Mutating a nanobody against an ABM domain protein

The target, an ABM domain-containing protein from Paenibacillus: MVIIHAYFHVRTDALEAFMEQTKPLIESSTAEPGNISYALYRDVDQPNVLIMVEEWKDEQAVAIHNETPHLLQFLHQTKPLLAKPIQLKKYTVQS

The starting nanobody: EVQLQASGGGFVQPGGSLRLSCAASGYIFLFNGMGWFRQAPGKEREFVSAIRWRGGGTTYYADSVKGRFTISRDNSKNTVYLQMNSLRAEDTATYYCAPVFIDGGEPLTDIFNYWGQGTQVTVSS

Folding the sequences together gives this model.
Amino acid sequence: MVIIHAYFHVRTDALEAFMEQTKPLIESSTAEPGNISYALYRDVDQPNVLIMVEEWKDEQAVAIHNETPHLLQFLHQTKPLLAKPIQLKKYTVQS
Amino acid sequence: EVQLQASGGGFVQPGGSLRLSCAASGYIFLFNGMGWFRQAPGKEREFVSAIRWRGGGTTYYADSVKGRFTISRDNSKNTVYLQMNSLRAEDTATYYCAPVFIDGGEPLTDIFNYWGQGTQVTVSS
């Protein structure tokens, strides 16, 4: 199992637009065969800081996700809404 | 975490050749490709070439390097290469590799902050 954390720092004036873009991303990503979960969380003290917590069966599932139109469209549409570059972290679960 | 090591730069005469290497470690599958970029003194960093990790390894080139530069990959080593032929003085720059998302042939740039140290290429007369 592979866990990915994607940290978003969204421009304060762009938060609503960003949240709208995450809806089709989450829906389509959850429907991918290799996806275990795909959920967005918000920092309670910093409302413009969000994390996508993703769980994937294996590294191949993540590689397939990275080629999908729904991810590529999301990245293209949200780039102008971000205050900072996206930070990605990966964790491999041994089980 | 993603770590990037560009190497293979040096001094070369006009018309000469160099081969750059970029070894990536960590989470390279978090991206769908790798790109080469260059920055000359006093200029902005510019796109040079990109290659997808998956499939046949579709390649992309800036117009200024088409026909002279060839990008390639070795997925077993998480490494990309840039073969630079027919080098010109205008190719003098620091060359950087970076992970990218490629959408429709153009790499998404600056959405991620994973820049390694560059390698210097100097084309001297």

The site spans a helical stretch of the target, from E59 to K79, and neighbouring loop and strand residues, including I4, I86, L88 and K90. The binder meets it with all three CDR loops. Numbering is sequential along each chain, and mutated positions always belong to the binder. All structures and changes in binding are computed, not measured.

The first trial changes D to W at position 103, in CDR3, where the aspartate rests against target L72. The predicted call is no real difference, so the starting design remains the running best. Tryptophan also reaches target Q73 and H76, but binder F29 loses target V62 and K90, possibly offsetting the gain.

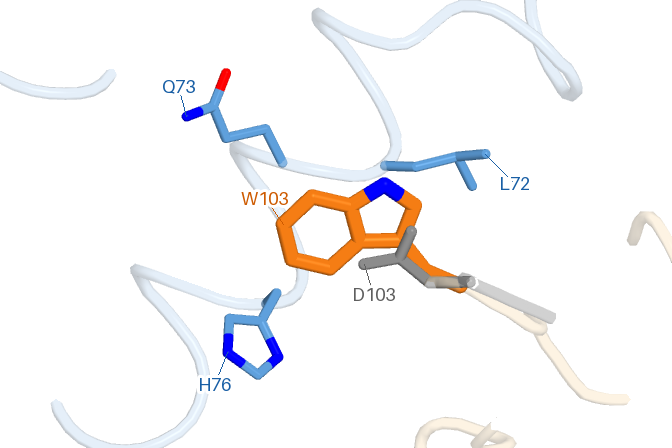
D to W at position 103 near target L72, Q73 and H76, with the old side chain gray, the new one orange and target residues blue. Only one of the repeated predictions is pictured each time, with dashes for its possible hydrogen bonds; the text follows the consensus of the predictions, so the two can differ.

Next comes I to L at position 111, in CDR3. Isoleucine lies against target L75, K79 and I86 and shares a backbone hydrogen bond with I86. The mutation should tighten binding and is carried forward. Leucine keeps L75, K79 and the backbone bond, while binder N32 gains a hydrogen bond to the backbone of target N66. Branching farther from the backbone may let it sit more comfortably.

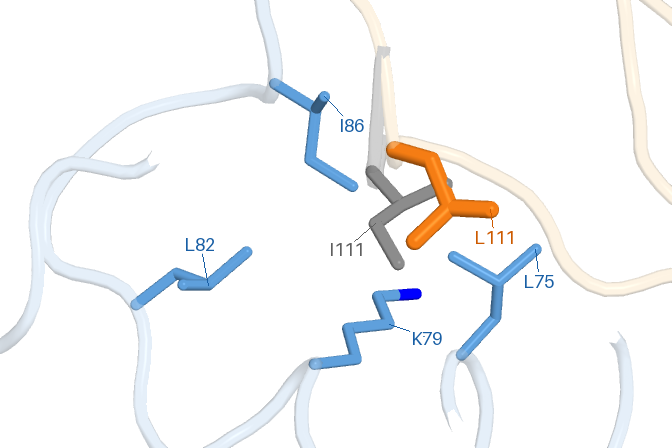
I to L at position 111 near target L75, K79, L82 and I86.

The third trial combines T to R at position 109 with Y to K at position 114, both in CDR3. T109 makes a backbone hydrogen bond to target K79, and Y114 bonds to the backbone of target L88. Predicted affinity falls far below the running best, and the complex cannot be modelled reliably. Charge repulsion near K79 or loss of the tyrosine's bond could be responsible.

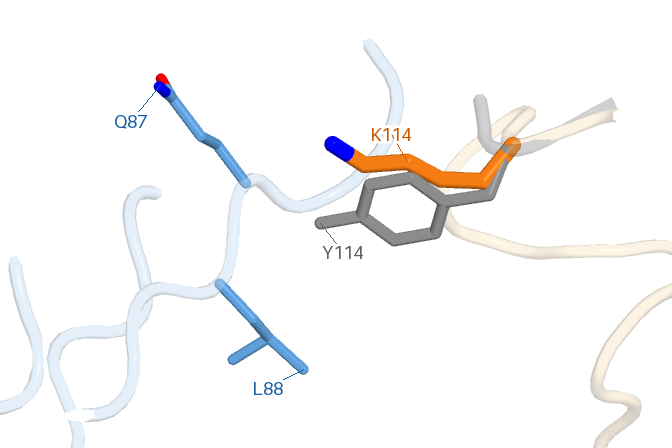
Y to K at position 114 near target Q87 and L88.

Two mutations follow: F to S at position 29, in CDR1, and D to G at position 110. F29 contacts target E59, V62 and K90, while D110 only grazes target K79. The predicted outcome is an improvement, and both are kept. Serine retains a backbone bond to target N66 and adds hydrogen bonds to E59 and K90, charged neighbours that plausibly prefer a hydroxyl to a ring. Glycine still only grazes K79, though binder T109 gains a bond to it. Either mutation may carry the benefit.

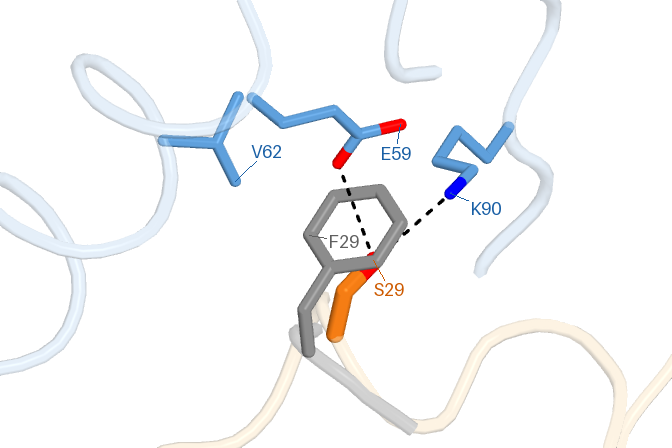
F to S at position 29 near target E59, V62 and K90.

The fifth trial pairs L to Y at position 30 with D to S at position 103. L30 nestles against target I4, L88 and K90, and D103 now hydrogen-bonds to target H76. Against the running best, the variant ranks far lower in predicted binding, with no dependable placement on the target. Tyrosine may crowd the leucine's niche, or serine may fall short of H76.

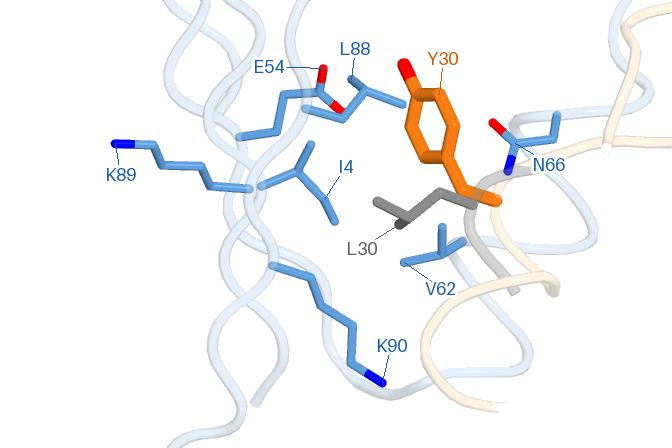
L to Y at position 30 near target I4, V62, N66, L88 and K90.

The sixth changes L to F at position 111, where leucine currently touches target L75, K79 and I86. The predicted call is much worse. Phenylalanine keeps L75, K79 and the backbone bond but lacks the packing against I86. So small a shift hardly explains the drop, though the rigid ring may fit poorly.

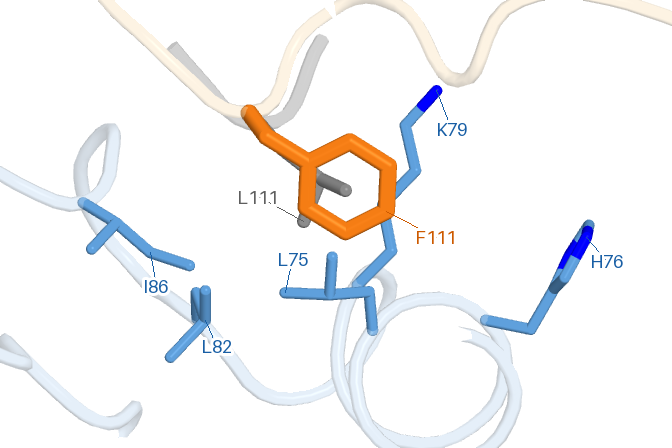
L to F at position 111 near target L75, K79 and I86.

Then come N to S at position 32 and F to M at position 112. N32 hydrogen-bonds to target N66 and E67, while F112 covers target I86 and L88. Together they should weaken binding greatly. Serine scarcely reaches its partners, methionine loses L88, and binder S29 loses its hydrogen bonds. Contacts gained elsewhere, including a salt bridge from binder R54 to target E67, apparently do not compensate.

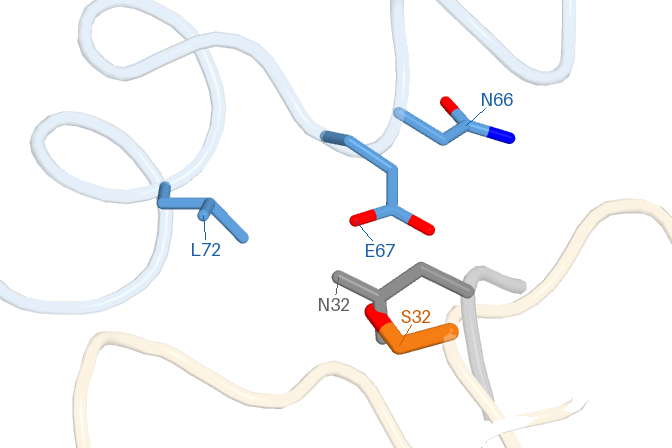
N to S at position 32 near target N66, E67 and L72.

The eighth trial combines L to N at position 108, which lies against target L75 and H76, with L back to I at position 111, beside target L75, K79 and I86. The binder is expected to lose much affinity, and its placement is uncertain. Isoleucine was compatible with the starting complex, so suspicion falls mainly on the polar asparagine facing hydrophobic L75.

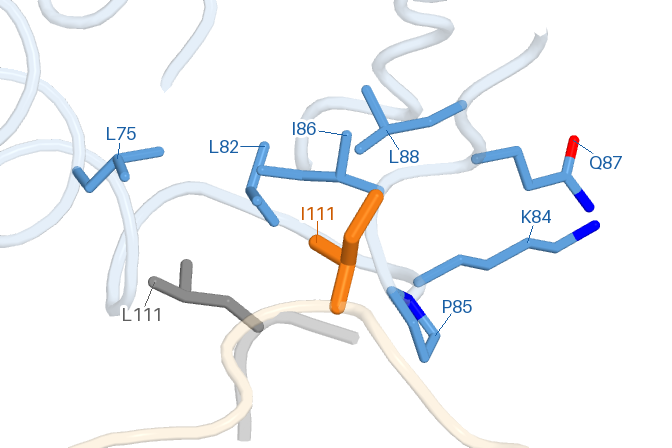
L to I at position 111, laid onto the earlier design's pose, near target L75, L82 and I86.

The next mutation is Y to F at position 114, the residue that hydrogen-bonds to the backbone of target L88. The predicted outcome is a steep decline. Phenylalanine only brushes L88, and binder L111 loses target L75, although binder G26 gains a backbone bond to target K90. Since only a hydroxyl is removed, that group probably anchors CDR3 to the strand.

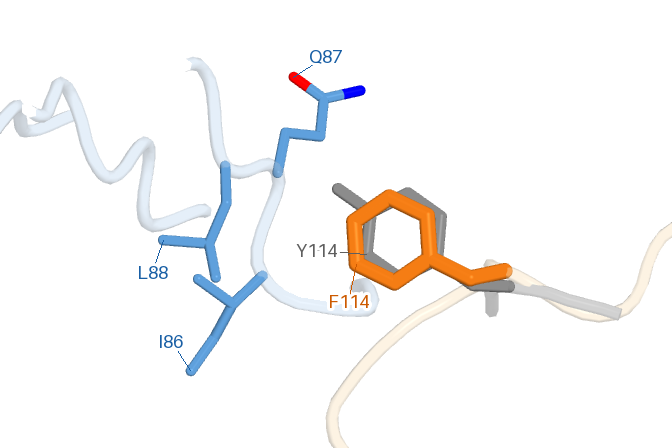
Y to F at position 114 near target I86, Q87 and L88.

The tenth trial changes Y to K at position 27 and F to E at position 31. Both CDR1 rings touch target L88, and Y27 also lies along target K89 and K90. The variant ranks far below the running best in predicted binding, and no convincing complex emerges. Charges likely make poor cover for L88, and the new lysine faces like charges.

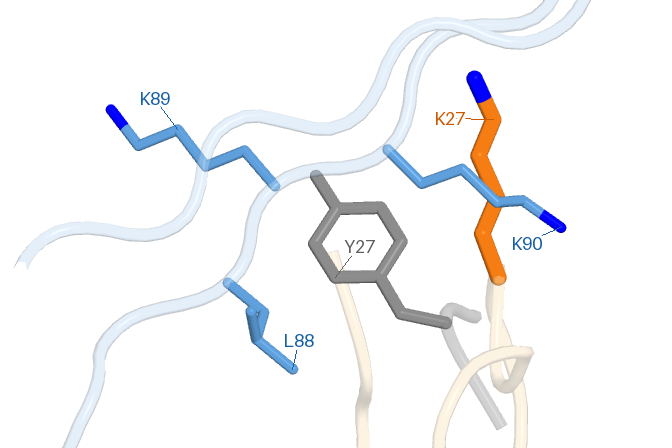
Y to K at position 27 near target L88, K89 and K90.

Next, D to Q at position 103 accompanies Y to L at position 114, replacing the residues that bond to target H76 and L88, respectively. The predicted call is much worse. Glutamine keeps only target L72, leucine finds no lasting contact, and binder T109 loses a bond to target K79. Losing the tyrosine hydroxyl could be explanation enough.

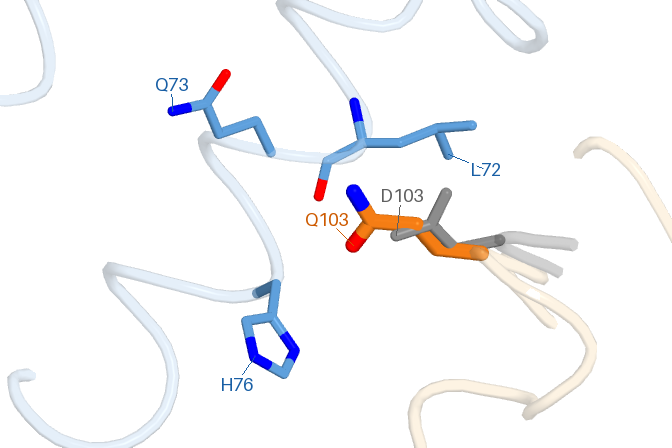
D to Q at position 103 near target L72, Q73 and H76.

The twelfth trial joins R to E at position 54, a CDR2 residue touching target A63, with L to V at position 111, beside target L75, K79 and I86. These should weaken binding. Glutamate sits at the fringe of the like-charged target E67, and the shorter valine loses L75, which binder F112 picks up. Repulsion and reduced reach may both contribute.

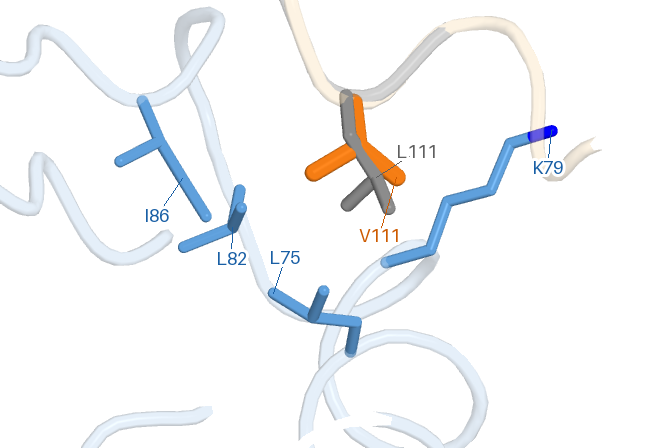
L to V at position 111 near target L75, K79, L82 and I86.

Then come G to A at position 33, in CDR1, and V to L at position 100, in CDR3, neither in steady contact with the target. The binder is expected to gain affinity, and the pair joins the running best. The new residues also stay clear of the target, and binder T109 loses a bond to target K79. Contacts do not explain the gain, but better internal packing might steady the loops.

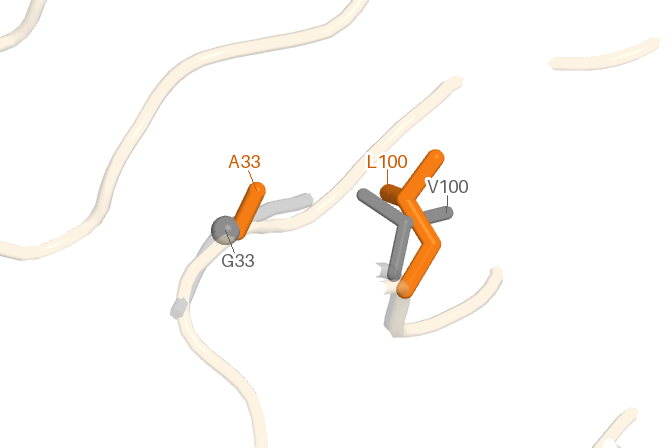
G to A at position 33 and V to L at position 100, with no target residue close enough to draw.

The fourteenth trial changes F to I at position 31, against target L88, and R to H at position 52, which forms a salt bridge with target E67. The predicted outcome is a large decline. Isoleucine leaves L88 and merely skims target N66, while histidine hardly reaches E67. Binder Y27 loses target K90, and binder D103 its bond to target H76. Lost hydrophobic cover and lost charge pairing are both plausible causes.

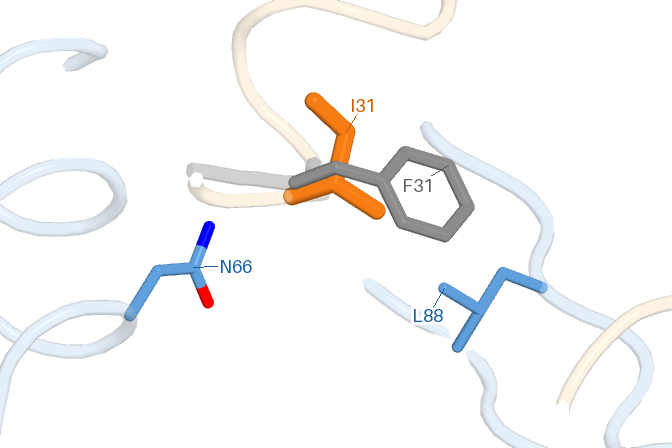
F to I at position 31 near target N66 and L88.

Next are D to T at position 103, which contacts target L72 and H76, and F to P at position 112, which covers target I86 and L88. Predicted binding ranks far below the running best, with no trustworthy arrangement of the partners. Proline removes the aromatic ring and may distort the backbone beside the bond from binder L111 to target I86, though threonine could contribute.

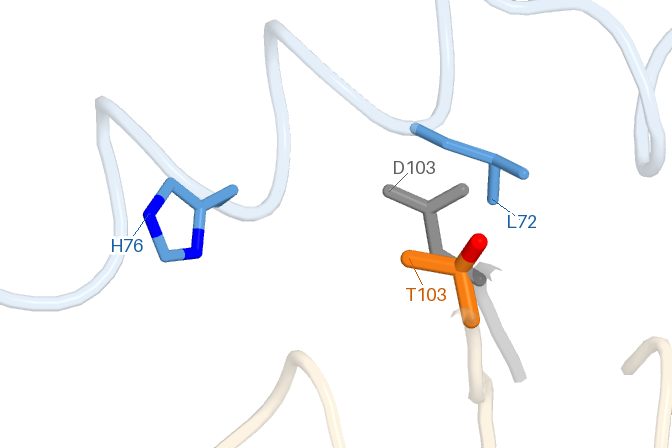
D to T at position 103 near target L72 and H76.

The sixteenth trial pairs F to N at position 31, against target L88, with E to L at position 106, at the edge of target H76. The predicted call is much worse, and the binding geometry is unresolved. Losing the ring over L88 seems the likelier cause, although position 31 is never changed alone.

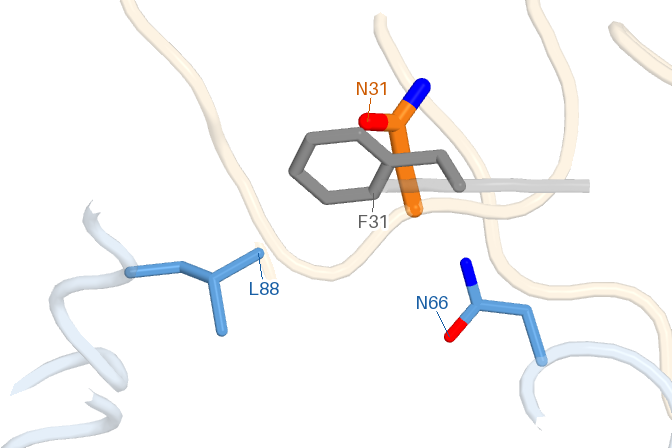
F to N at position 31 near target N66 and L88.

The seventeenth changes L to E at position 30, where leucine meets target I4, L88 and K90. This should weaken binding. Glutamate keeps a backbone bond to target N66 and forms a salt bridge with K90, but gives up I4 and L88. The charge pair apparently cannot repay the lost hydrophobic packing.

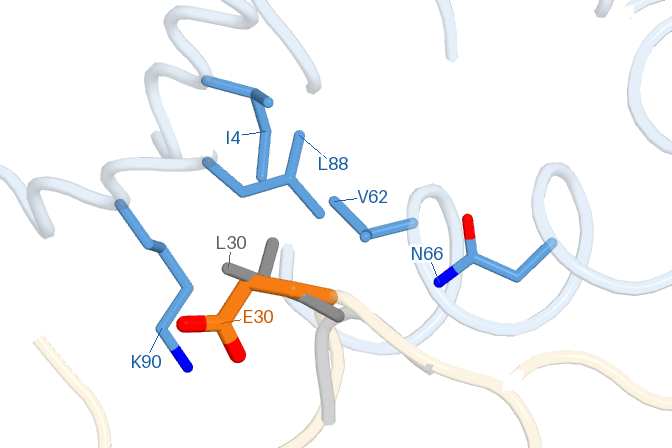
L to E at position 30 near target I4, N66, L88 and K90.

The best design overall comes from the thirteenth trial and carries S29, A33, L100, G110 and L111. Its predicted binding is far better than that of the start, and its interface is modelled with confidence.

Its sequence is: EVQLQASGGGFVQPGGSLRLSCAASGYISLFNAMGWFRQAPGKEREFVSAIRWRGGGTTYYADSVKGRFTISRDNSKNTVYLQMNSLRAEDTATYYCAPLFIDGGEPLTGLFNYWGQGTQVTVSS

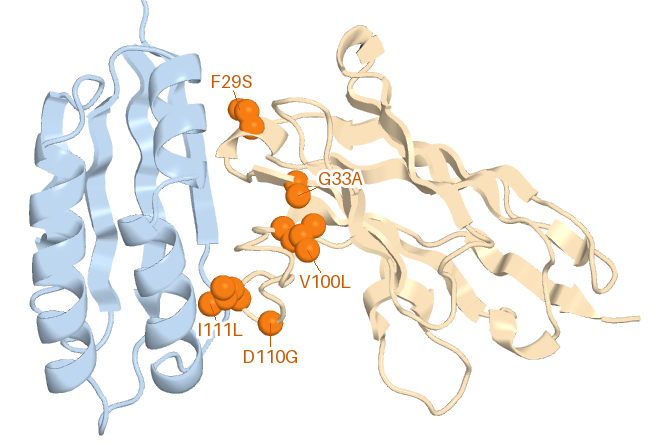
The final complex, with the target pale blue, the binder pale orange and the side chains that differ from the start as orange spheres.

The predictions favor a binder that covers the target's hydrophobic patch around I4, L75, I86 and L88 with well-fitted side chains. Single mutations support leucine at binder positions 30 and 111 and the tyrosine hydroxyl at 114. Paired mutations suggest, less firmly, keeping rings at 27, 31 and 112 and leucine at 108. Binder F101, never varied, also lies against target L71, L72 and L75.

Around this patch, the predictions favor polar partners, again on paired evidence: binder S29 for target E59 and K90, N32 for N66, and R52 for E67. Binder position 103 tolerates tryptophan without benefit, while A33 and L100 may help from within. The things to avoid are charged or polar groups on the hydrophobic patch, a bulky ring at 111, and loss of the hydrogen bond from 114 to the target's backbone.